The starting design was a nanobody docked against an archaeal NUDIX domain-containing protein. Every structure here was computed, and each change in binding was predicted rather than measured.

Target sequence: MKFPTYPIPAVAAVIEEQGQVLLVKRGVEPSKGRWSLPGGKIELGEPFKVALQREIREELQVEIEVQNLYAVKEYIEHDEDGAIKWHYIILDFRCKLLSGPPTASSDALEVTWVRPEDLIEMRLTRTTRELLKDKFPS

Starting nanobody, numbered sequentially rather than by an antibody scheme: QVQLVESGGGLVQPGGSLRLSCAASGFTFTDYFMNWYRQVPGQGLEWVTSIGARGYADYADSVKGRFTVSRDNPKSTVSLQMNSLKPEDTGVYYCMAEHIENPDLHHWGQGTQVTVSS

Predicted complex (target, then binder):
Amino acid sequence: MKFPTYPIPAVAAVIEEQGQVLLVKRGVEPSKGRWSLPGGKIELGEPFKVALQREIREELQVEIEVQNLYAVKEYIEHDEDGAIKWHYIILDFRCKLLSGPPTASSDALEVTWVRPEDLIEMRLTRTTRELLKDKFPS
Amino acid sequence: QVQLVESGGGLVQPGGSLRLSCAASGFTFTDYFMNWYRQVPGQGLEWVTSIGARGYADYADSVKGRFTVSRDNPKSTVSLQMNSLKPEDTGVYYCMAEHIENPDLHHWGQGTQVTVSS
């Protein structure tokens, strides 16, 4: 596996309805099988709002309105020799669902709405867990 | 001392079934996701299934519909019922406990061999 030689900018969507947040089960590494906010990498030359709309169409087959910045997160992983394996900078945006229902596609294995009390049963990615632990409105 | 001890592996023909078990000790079982991973010789570890403290189960696509994970919290055990086994299911199956609030805190068992062959 070839690891990046520079930080990777990414975007993710916080979509909340009726006190629940929309999560996807990752179908690819890193963290395959863990649940995360939907989103993905920003492509060269791509504005971050456009990137997020594109990723949501690809993963969930829905349209969204990208609203305010919710959080900025960083994921850094080292290999056993201490070298950098992954480095992501993740912009989490609050988003409003404009169409539906979300249907898992592309790199997402499943999609589900999750209540705050049920998050403890979800094997989340670290960055998603940290975001929702502190910022998930009840 | 933390221990995870897998059992139930063996040789089975294609289409057969096995039930794996993992006995846990040395930690508060209900604070952990319980997981099964498998390793095919010459390949990395592959996540197979996870189960949360209240029984929410999650599966890799390759085993969904054929495998069922369960846990018995009073007995501190997790089980994997494996049906309709295929040769590609052959590997060493590892039990892994991952702390729900601190994923860096995790424990691995020693593994049990499952061989699906004629």
């Amino acid at each position: 596996m070839k690891f990046p030689t520079y930080p990777i900018p990414a975007v993710a969507a916080v979509i909340e309805e009726q006190g629940q947040v929309l999560l996807v089960k990752r179908g690819v590494e890193p963290s395959k099988g863990r649940w995360s906010l939907p989103g993905g990498k920003i492509e060269l030359g791509e504005p971050f709002k456009v990137a997020l709309q594109r990723e949501i169409r690809e993963e969930l087959q829905v349209e969204i309105e990208v609203q305010n910045l919710y959080a900025v997160k960083e994921y850094i992983e080292h290999d056993e020799d201490g070298a950098i394996k992954w480095h992501y900078i993740i912009l989490d945006f609050r988003c409003k669902l404009l169409s539906g229902p979300p249907t898992a596609s592309s790199d997402a294995l499943e999609v589900t709405w999750v209540r705050p009390e049920d998050l403890i049963e979800m094997r989340l990615t670290r960055t998603t867990r940290e975001l929702l632990k502190d910022k998930f409105p009840s | 001392q933390v221990q995870l001890v897998e059992s139930g592996g063996g040789l089975v023909q294609p289409g057969g079934s096995l039930r794996l078990s993992c006995a846990a000790s040395g930690f508060t079982f209900t604070d952990y996701f319980m997981n099964w991973y498998r390793q095919v010789p010459g390949q990395g570890l592959e996540w197979v299934t996870s189960i949360g403290a209240r029984g929410y189960a999650d599966y890799a696509d390759s085993v969904k519909g054929r495998f069922t994970v369960s846990r018995d919290n009073p007995k501190s055990t997790v089980s994997l019922q494996m049906n309709s086994l295929k040769p590609e299911d052959t590997g060493v199956y590892y039990c892994m406990a991952e702390h729900i609030e601190n994923p860096d805190l995790h424990h691995w068992g020693q593994g049990t061999q499952v061989t699906v062959s004629s």

The binder's CDR2 backbone, from A53 to Y56, hydrogen-bonded to E121 on a target helix. Binder residues F33, N35, Y37 and E98 gathered around R123 in the adjoining target loop, while D58 met K25 and W35 on the target's strands. CDR3 reached the target's R34, I120, R126 and R129. Each mutant carried replacements in the template, the best design so far, and was compared with it.

## Mutant 1: around CDR2

Binding with N35Y, S50T and G55P was predicted to worsen greatly. The larger Y35 hydrogen-bonded to the target's R34 instead of R123, and T50, like the serine, only grazed R123. Proline has no backbone NH, and P55 lost glycine's bond to the target's E121. The pose shifted, costing the binder's Y37 and A53 their hydrogen bonds, although no single replacement could be blamed.

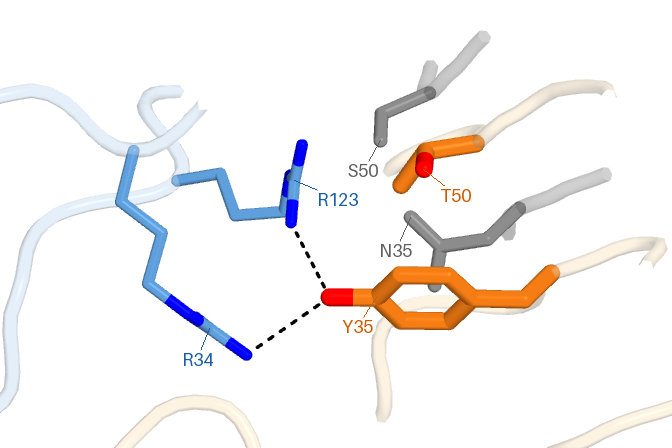
N35Y and S50T near the target's R34 and R123, with old side chains gray, new ones orange and target residues blue. Dashes in these pictures mark polar contacts in a single prediction; the description keeps to bonds found in a majority of the models.

## Mutant 2: position 54

The model indicated impaired binding for R54T. Threonine still packed and hydrogen-bonded against the target's E121, but the binder's A53 and Y56 lost their backbone bonds to it. A side chain branched so near the backbone may have distorted the loop.

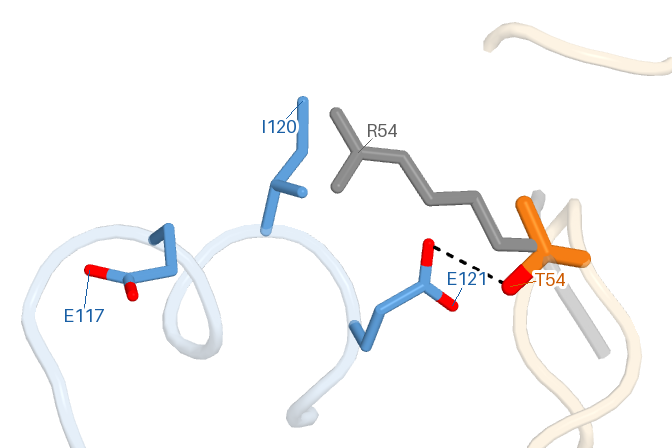
R54T with the target's E117, I120 and E121.

## Mutant 3: CDR2 and CDR3

My read on G52K, E98M and D104I was a large predicted loss in affinity. No reliable pose emerged. G52 had only brushed the target's E121, whereas E98 had formed salt bridges with the target's R34 and R123, and D104 with R126. Hydrophobic side chains cannot supply those bridges, but the bulky lysine was an equally plausible culprit.

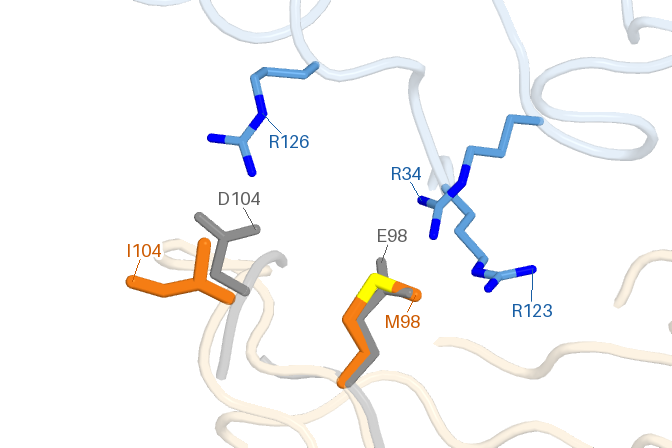
E98M and D104I, laid onto the template's pose, near the target's R34, R123 and R126.

## Mutant 4: positions 52, 100 and 104

Predicted binding with G52T, I100V and D104S fell sharply. T52 gained a hydrogen bond to the target's E121, but the binder's A53 and Y56 lost theirs, as though displaced. V100 preserved isoleucine's contacts with the target's I120 and R129, while neutral S104 gave up the salt bridge to R126. Either loss could have mattered.

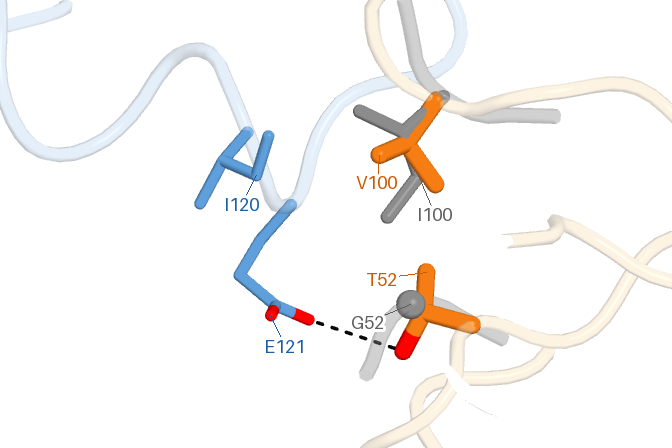
I100V and G52T with the target's I120 and E121.

## Mutant 5: position 52

For G52K alone, the model gave severely impaired binding. It could not place the binder confidently, so this replacement was enough to account for mutant 3. Glycine had scarcely contacted the target's E121, and its value probably lay in leaving room or permitting a particular backbone shape.

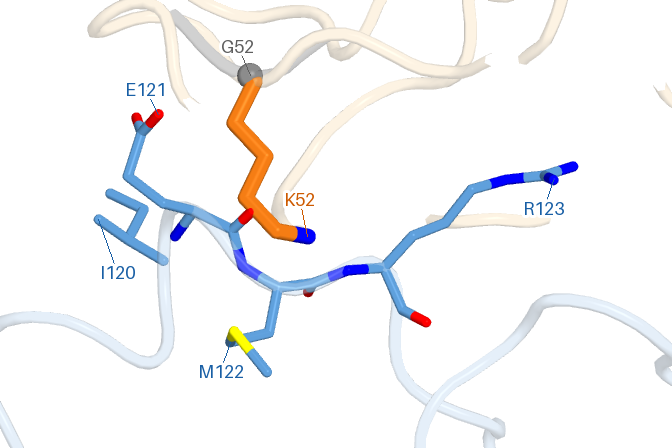
G52K, laid onto the template's pose, beside the target's I120, E121, M122 and R123.

## Mutant 6: position 103

I read P103E as a predicted gain in affinity. Proline in CDR3 had made no lasting contact. Glutamate packed against the target's R126 and formed salt bridges with R126 and R129, putting negative charge beside a positive helical surface. That apparently outweighed losing the backbone bond from the binder's I100 to R129. P103E entered the template.

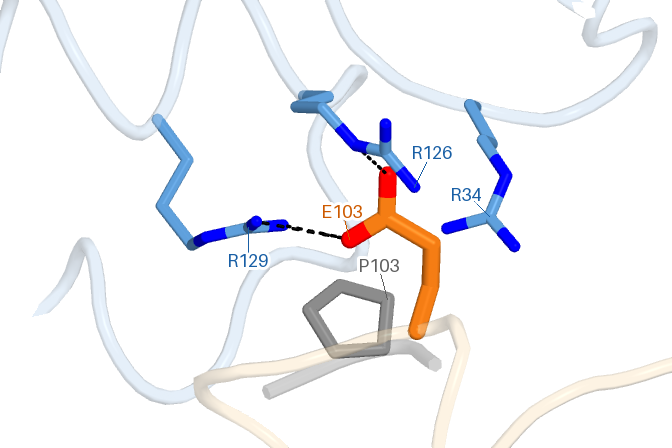
P103E with the target's R34, R126 and R129.

## Mutant 7: position 56

Binding with Y56R improved in the prediction. Arginine kept tyrosine's backbone bond to the target's E121 and its packing on E121 and M122. Elsewhere, the binder's S50 gained a hydrogen bond to the target's R123, and E103 a salt bridge to R34. Positive charge near E121 may have helped, though no salt bridge appeared there. Y56R was carried forward.

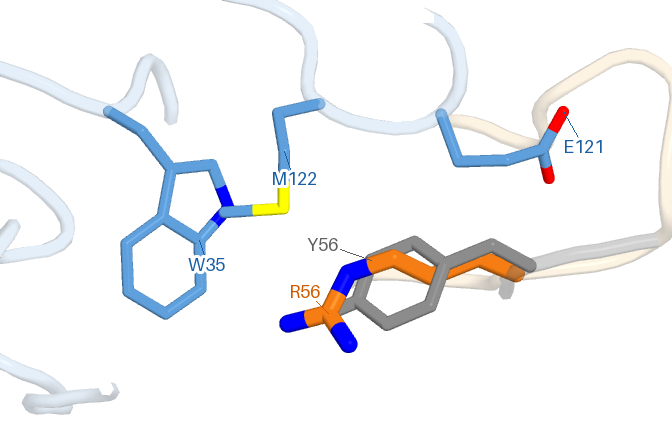
Y56R with the target's W35, E121 and M122.

## Mutant 8: CDR1 and CDR2

Model output for F33L, G52N and G55E pointed to much weaker binding. No dependable pose was found. Leucine removed the ring that had lain across the target's E121, M122 and R123, and both CDR2 glycines beside E121 acquired side chains. Mutant 5 made position 52 a suspect, without clearing the others.

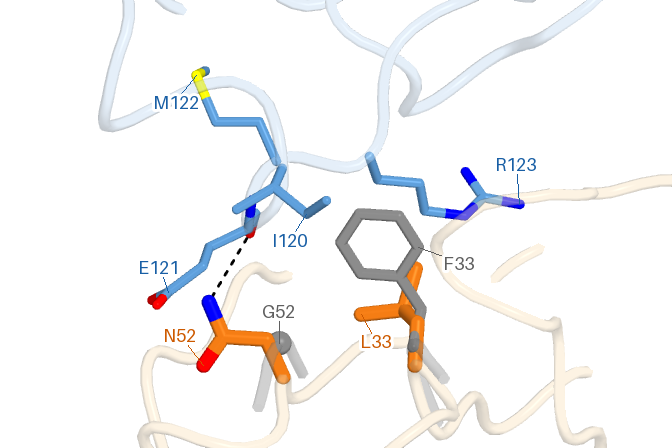
F33L and G52N near the target's I120, E121, M122 and R123.

## Mutant 9: positions 33, 56 and 98

My reading of F33M, R56V and E98P was a steep drop in predicted affinity. The pose was too uncertain to assign contacts. The mutant gave up F33's ring on the target's E121 to R123 stretch, R56's long side chain on E121 and M122, and E98's charge beside R34 and R123. Their separate costs remained unknown.

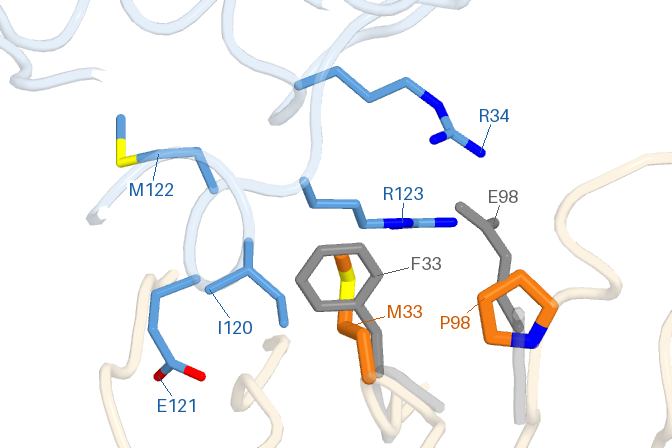
F33M and E98P, laid onto the template's pose, near the target's R34, E121, M122 and R123.

## Mutant 10: position 55

Binding with G55E was predicted to hold. Glutamate retained glycine's backbone bond to the target's E121, which suggested that the main chain did the work here. G55E alone therefore did not explain mutant 8. With no clear gain, the template kept glycine.

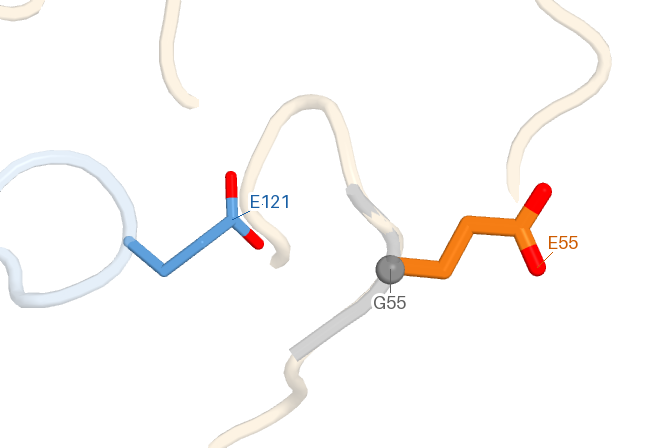
G55E with the target's E121.

## Mutant 11: along CDR3

The model returned impaired binding for I100F, N102E and D104E. F100 packed on the target's I120 as isoleucine had. N102 had skimmed the target's R129, and E102 found no stable partner. E104 kept aspartate's charge but lost its salt bridge to the target's R126, so side-chain length may have mattered, although this replacement was not isolated.

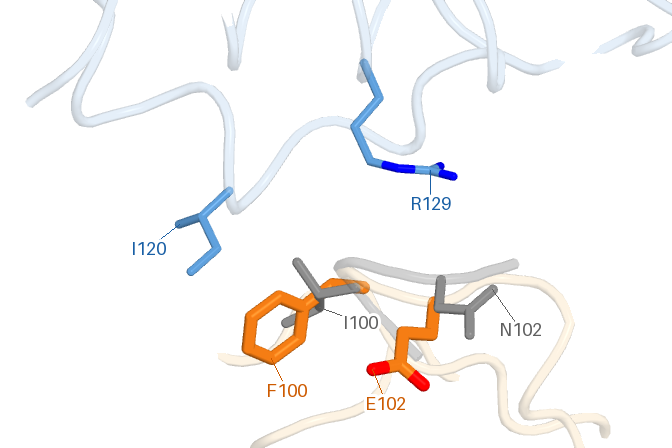
I100F and N102E near the target's I120 and R129.

## Mutant 12: charged positions

I took R56E, E98D and E103D to be a major loss in predicted affinity. D98 kept the salt bridges to the target's R34 and R123, and D103 kept those to R34 and R126 while adding R129. E56, however, lost nearly all of arginine's contact with the target's E121 and M122, and the binder's A53 and G55 lost their backbone bonds. Repulsion between E56 and E121 was a likely but unproven cause.

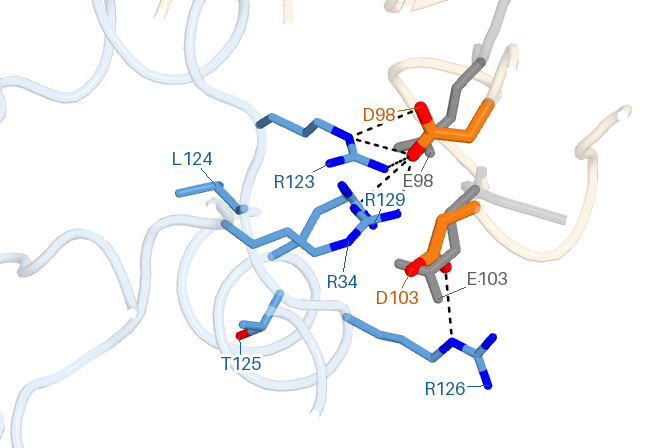
E103D and E98D near the target's R34, R123, R126 and R129.

## Mutant 13: an aromatic at 54

Modelled binding with R54F stayed about level. Phenylalanine reproduced arginine's backbone bond and packing on the target's E121, so positive charge seemed dispensable here. The template kept arginine.

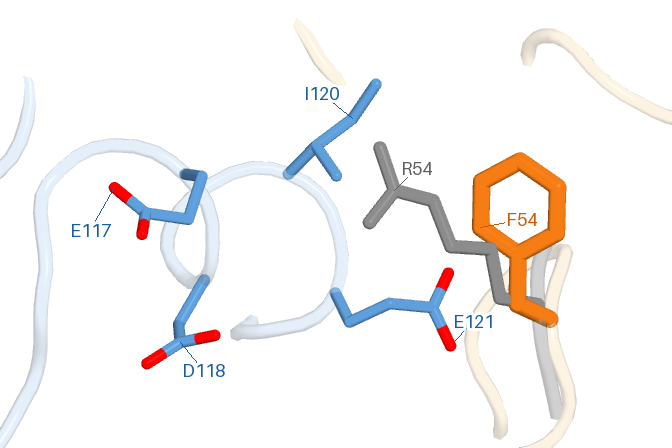
R54F with the target's E117, D118, I120 and E121.

## Mutant 14: positions 35, 55 and 98

The prediction for N35S, G55L and E98F was greatly impaired binding. No credible pose remained. Serine shortened one partner of the target's R123, phenylalanine removed the acid serving R34 and R123, and leucine added bulk where glycine had bonded to E121. Since position 55 had accepted glutamate, the changes around R123 seemed the likelier causes.

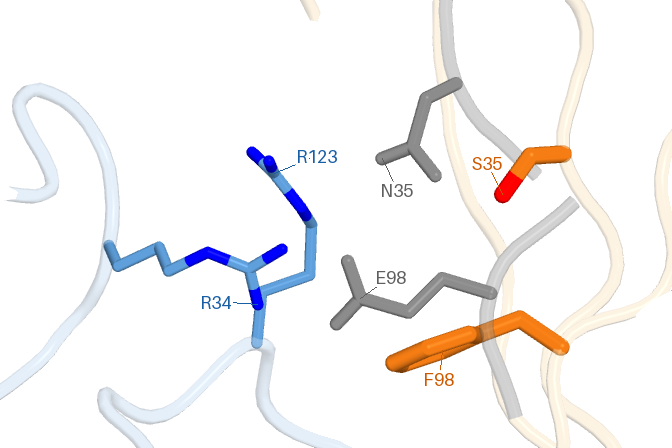
E98F and N35S near the target's R34 and R123.

## Mutant 15: lysine at 54

My read on R54K was no real difference in predicted affinity. Lysine made the same backbone bond and packing contact with the target's E121 as arginine. Like arginine and phenylalanine, and unlike threonine, it is unbranched at the beta carbon, which may be what this loop needed. The template was unchanged.

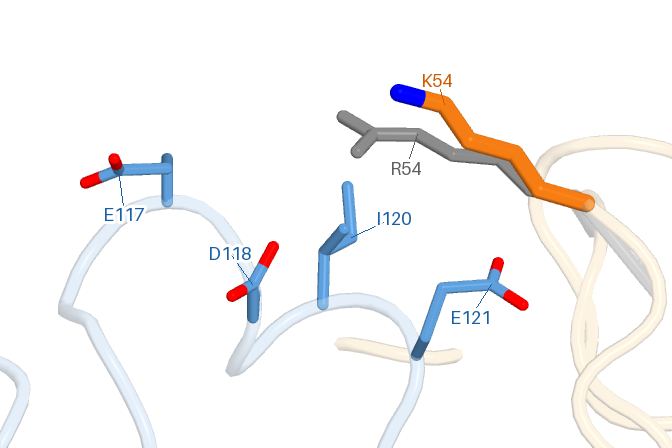
R54K with the target's E117, D118, I120 and E121.

## Mutant 16: positions 54, 98 and 101

Binding with R54K, E98D and E101D was predicted to improve. K54 kept the contacts with the target's E121, and D98 the salt bridges to R34 and R123. D101 retained glutamate's backbone bond to the target's R129 and added a salt bridge to K133. Because R54K alone had been neutral, the shorter acids probably contributed, though neither was tested singly. All three replacements joined the template.

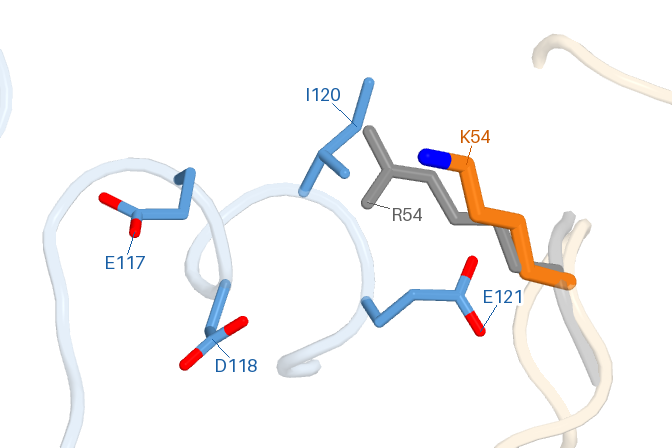
R54K, as part of this mutant, with the target's E117, D118, I120 and E121.

## Mutant 17: position 58

Model output for D58E showed far weaker binding. Glutamate preserved the salt bridge to the target's K25 and the contacts with W35, but no longer packed on K25. The binder's N35 and Y37 also lost contacts with the target's R123, and W47 with G33. The extra methylene may have nudged this face of the nanobody away.

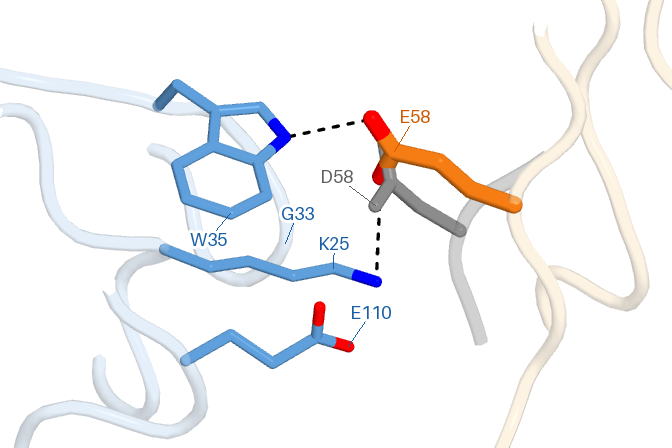
D58E with the target's K25, G33, W35 and E110.

## Mutant 18: position 35

I read N35D as a large loss in predicted affinity. Asparagine had hydrogen-bonded to the target's R123 and packed against it, yet aspartate gave no trustworthy pose. The contacts did not explain why an acid should fail beside arginine, though proximity to the binder's D98 was one possibility.

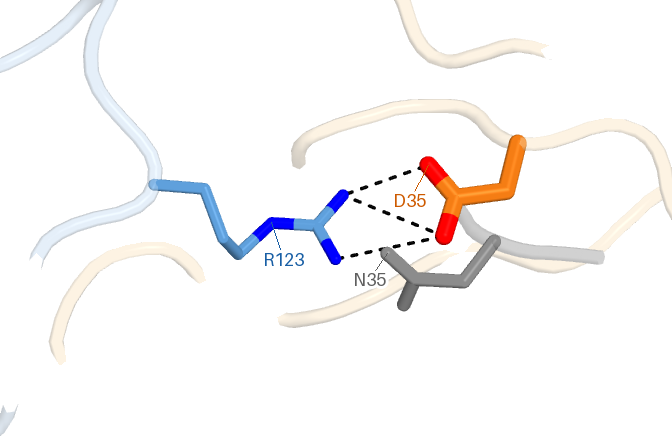
N35D with the target's R123.

## The design and its target

Mutant 16 was the best overall, carrying R54K, Y56R, E98D, E101D and P103E. Its modelled interface was confident, and it was predicted to bind far better than the starting design.

Final sequence: QVQLVESGGGLVQPGGSLRLSCAASGFTFTDYFMNWYRQVPGQGLEWVTSIGAKGRADYADSVKGRFTVSRDNPKSTVSLQMNSLKPEDTGVYYCMADHIDNEDLHHWGQGTQVTVSS

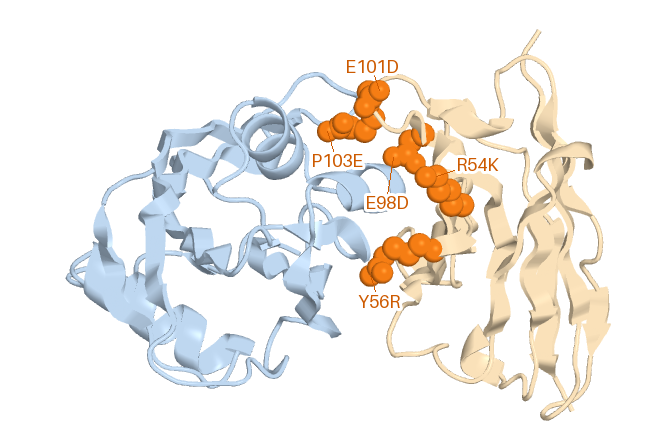
The final complex, with the target pale blue, the binder pale orange and side chains that differ from the start as orange spheres.

The predictions favored an acidic CDR3 facing the target's basic surface: D98 at R34 and R123, D101 at K133, E103 at R126 and R129, and D104 at R126. The binder's hydrophobic I100 covered the target's I120. Around the target's R123, the favored design kept the binder's aromatic F33 and the neutral hydrogen-bonding side chains of N35, Y37 and S50.

At the target's E121, the predictions favored an intact CDR2 backbone, with glycine at 52, a residue without beta branching at 54, and arginine at 56. Position 55 accepted glycine or glutamate. Beside the target's K25 and W35, the short D58 was preferred.

The clearest replacements to avoid were G52K, D58E, N35D and, less severely, R54T. Proline at 55, an acid at 56, and loss of the acid at 98 or 104 also accompanied poor predictions, but only in combinations. Complementary charge appeared to help when side-chain length and backbone shape left the neighboring contacts largely in place.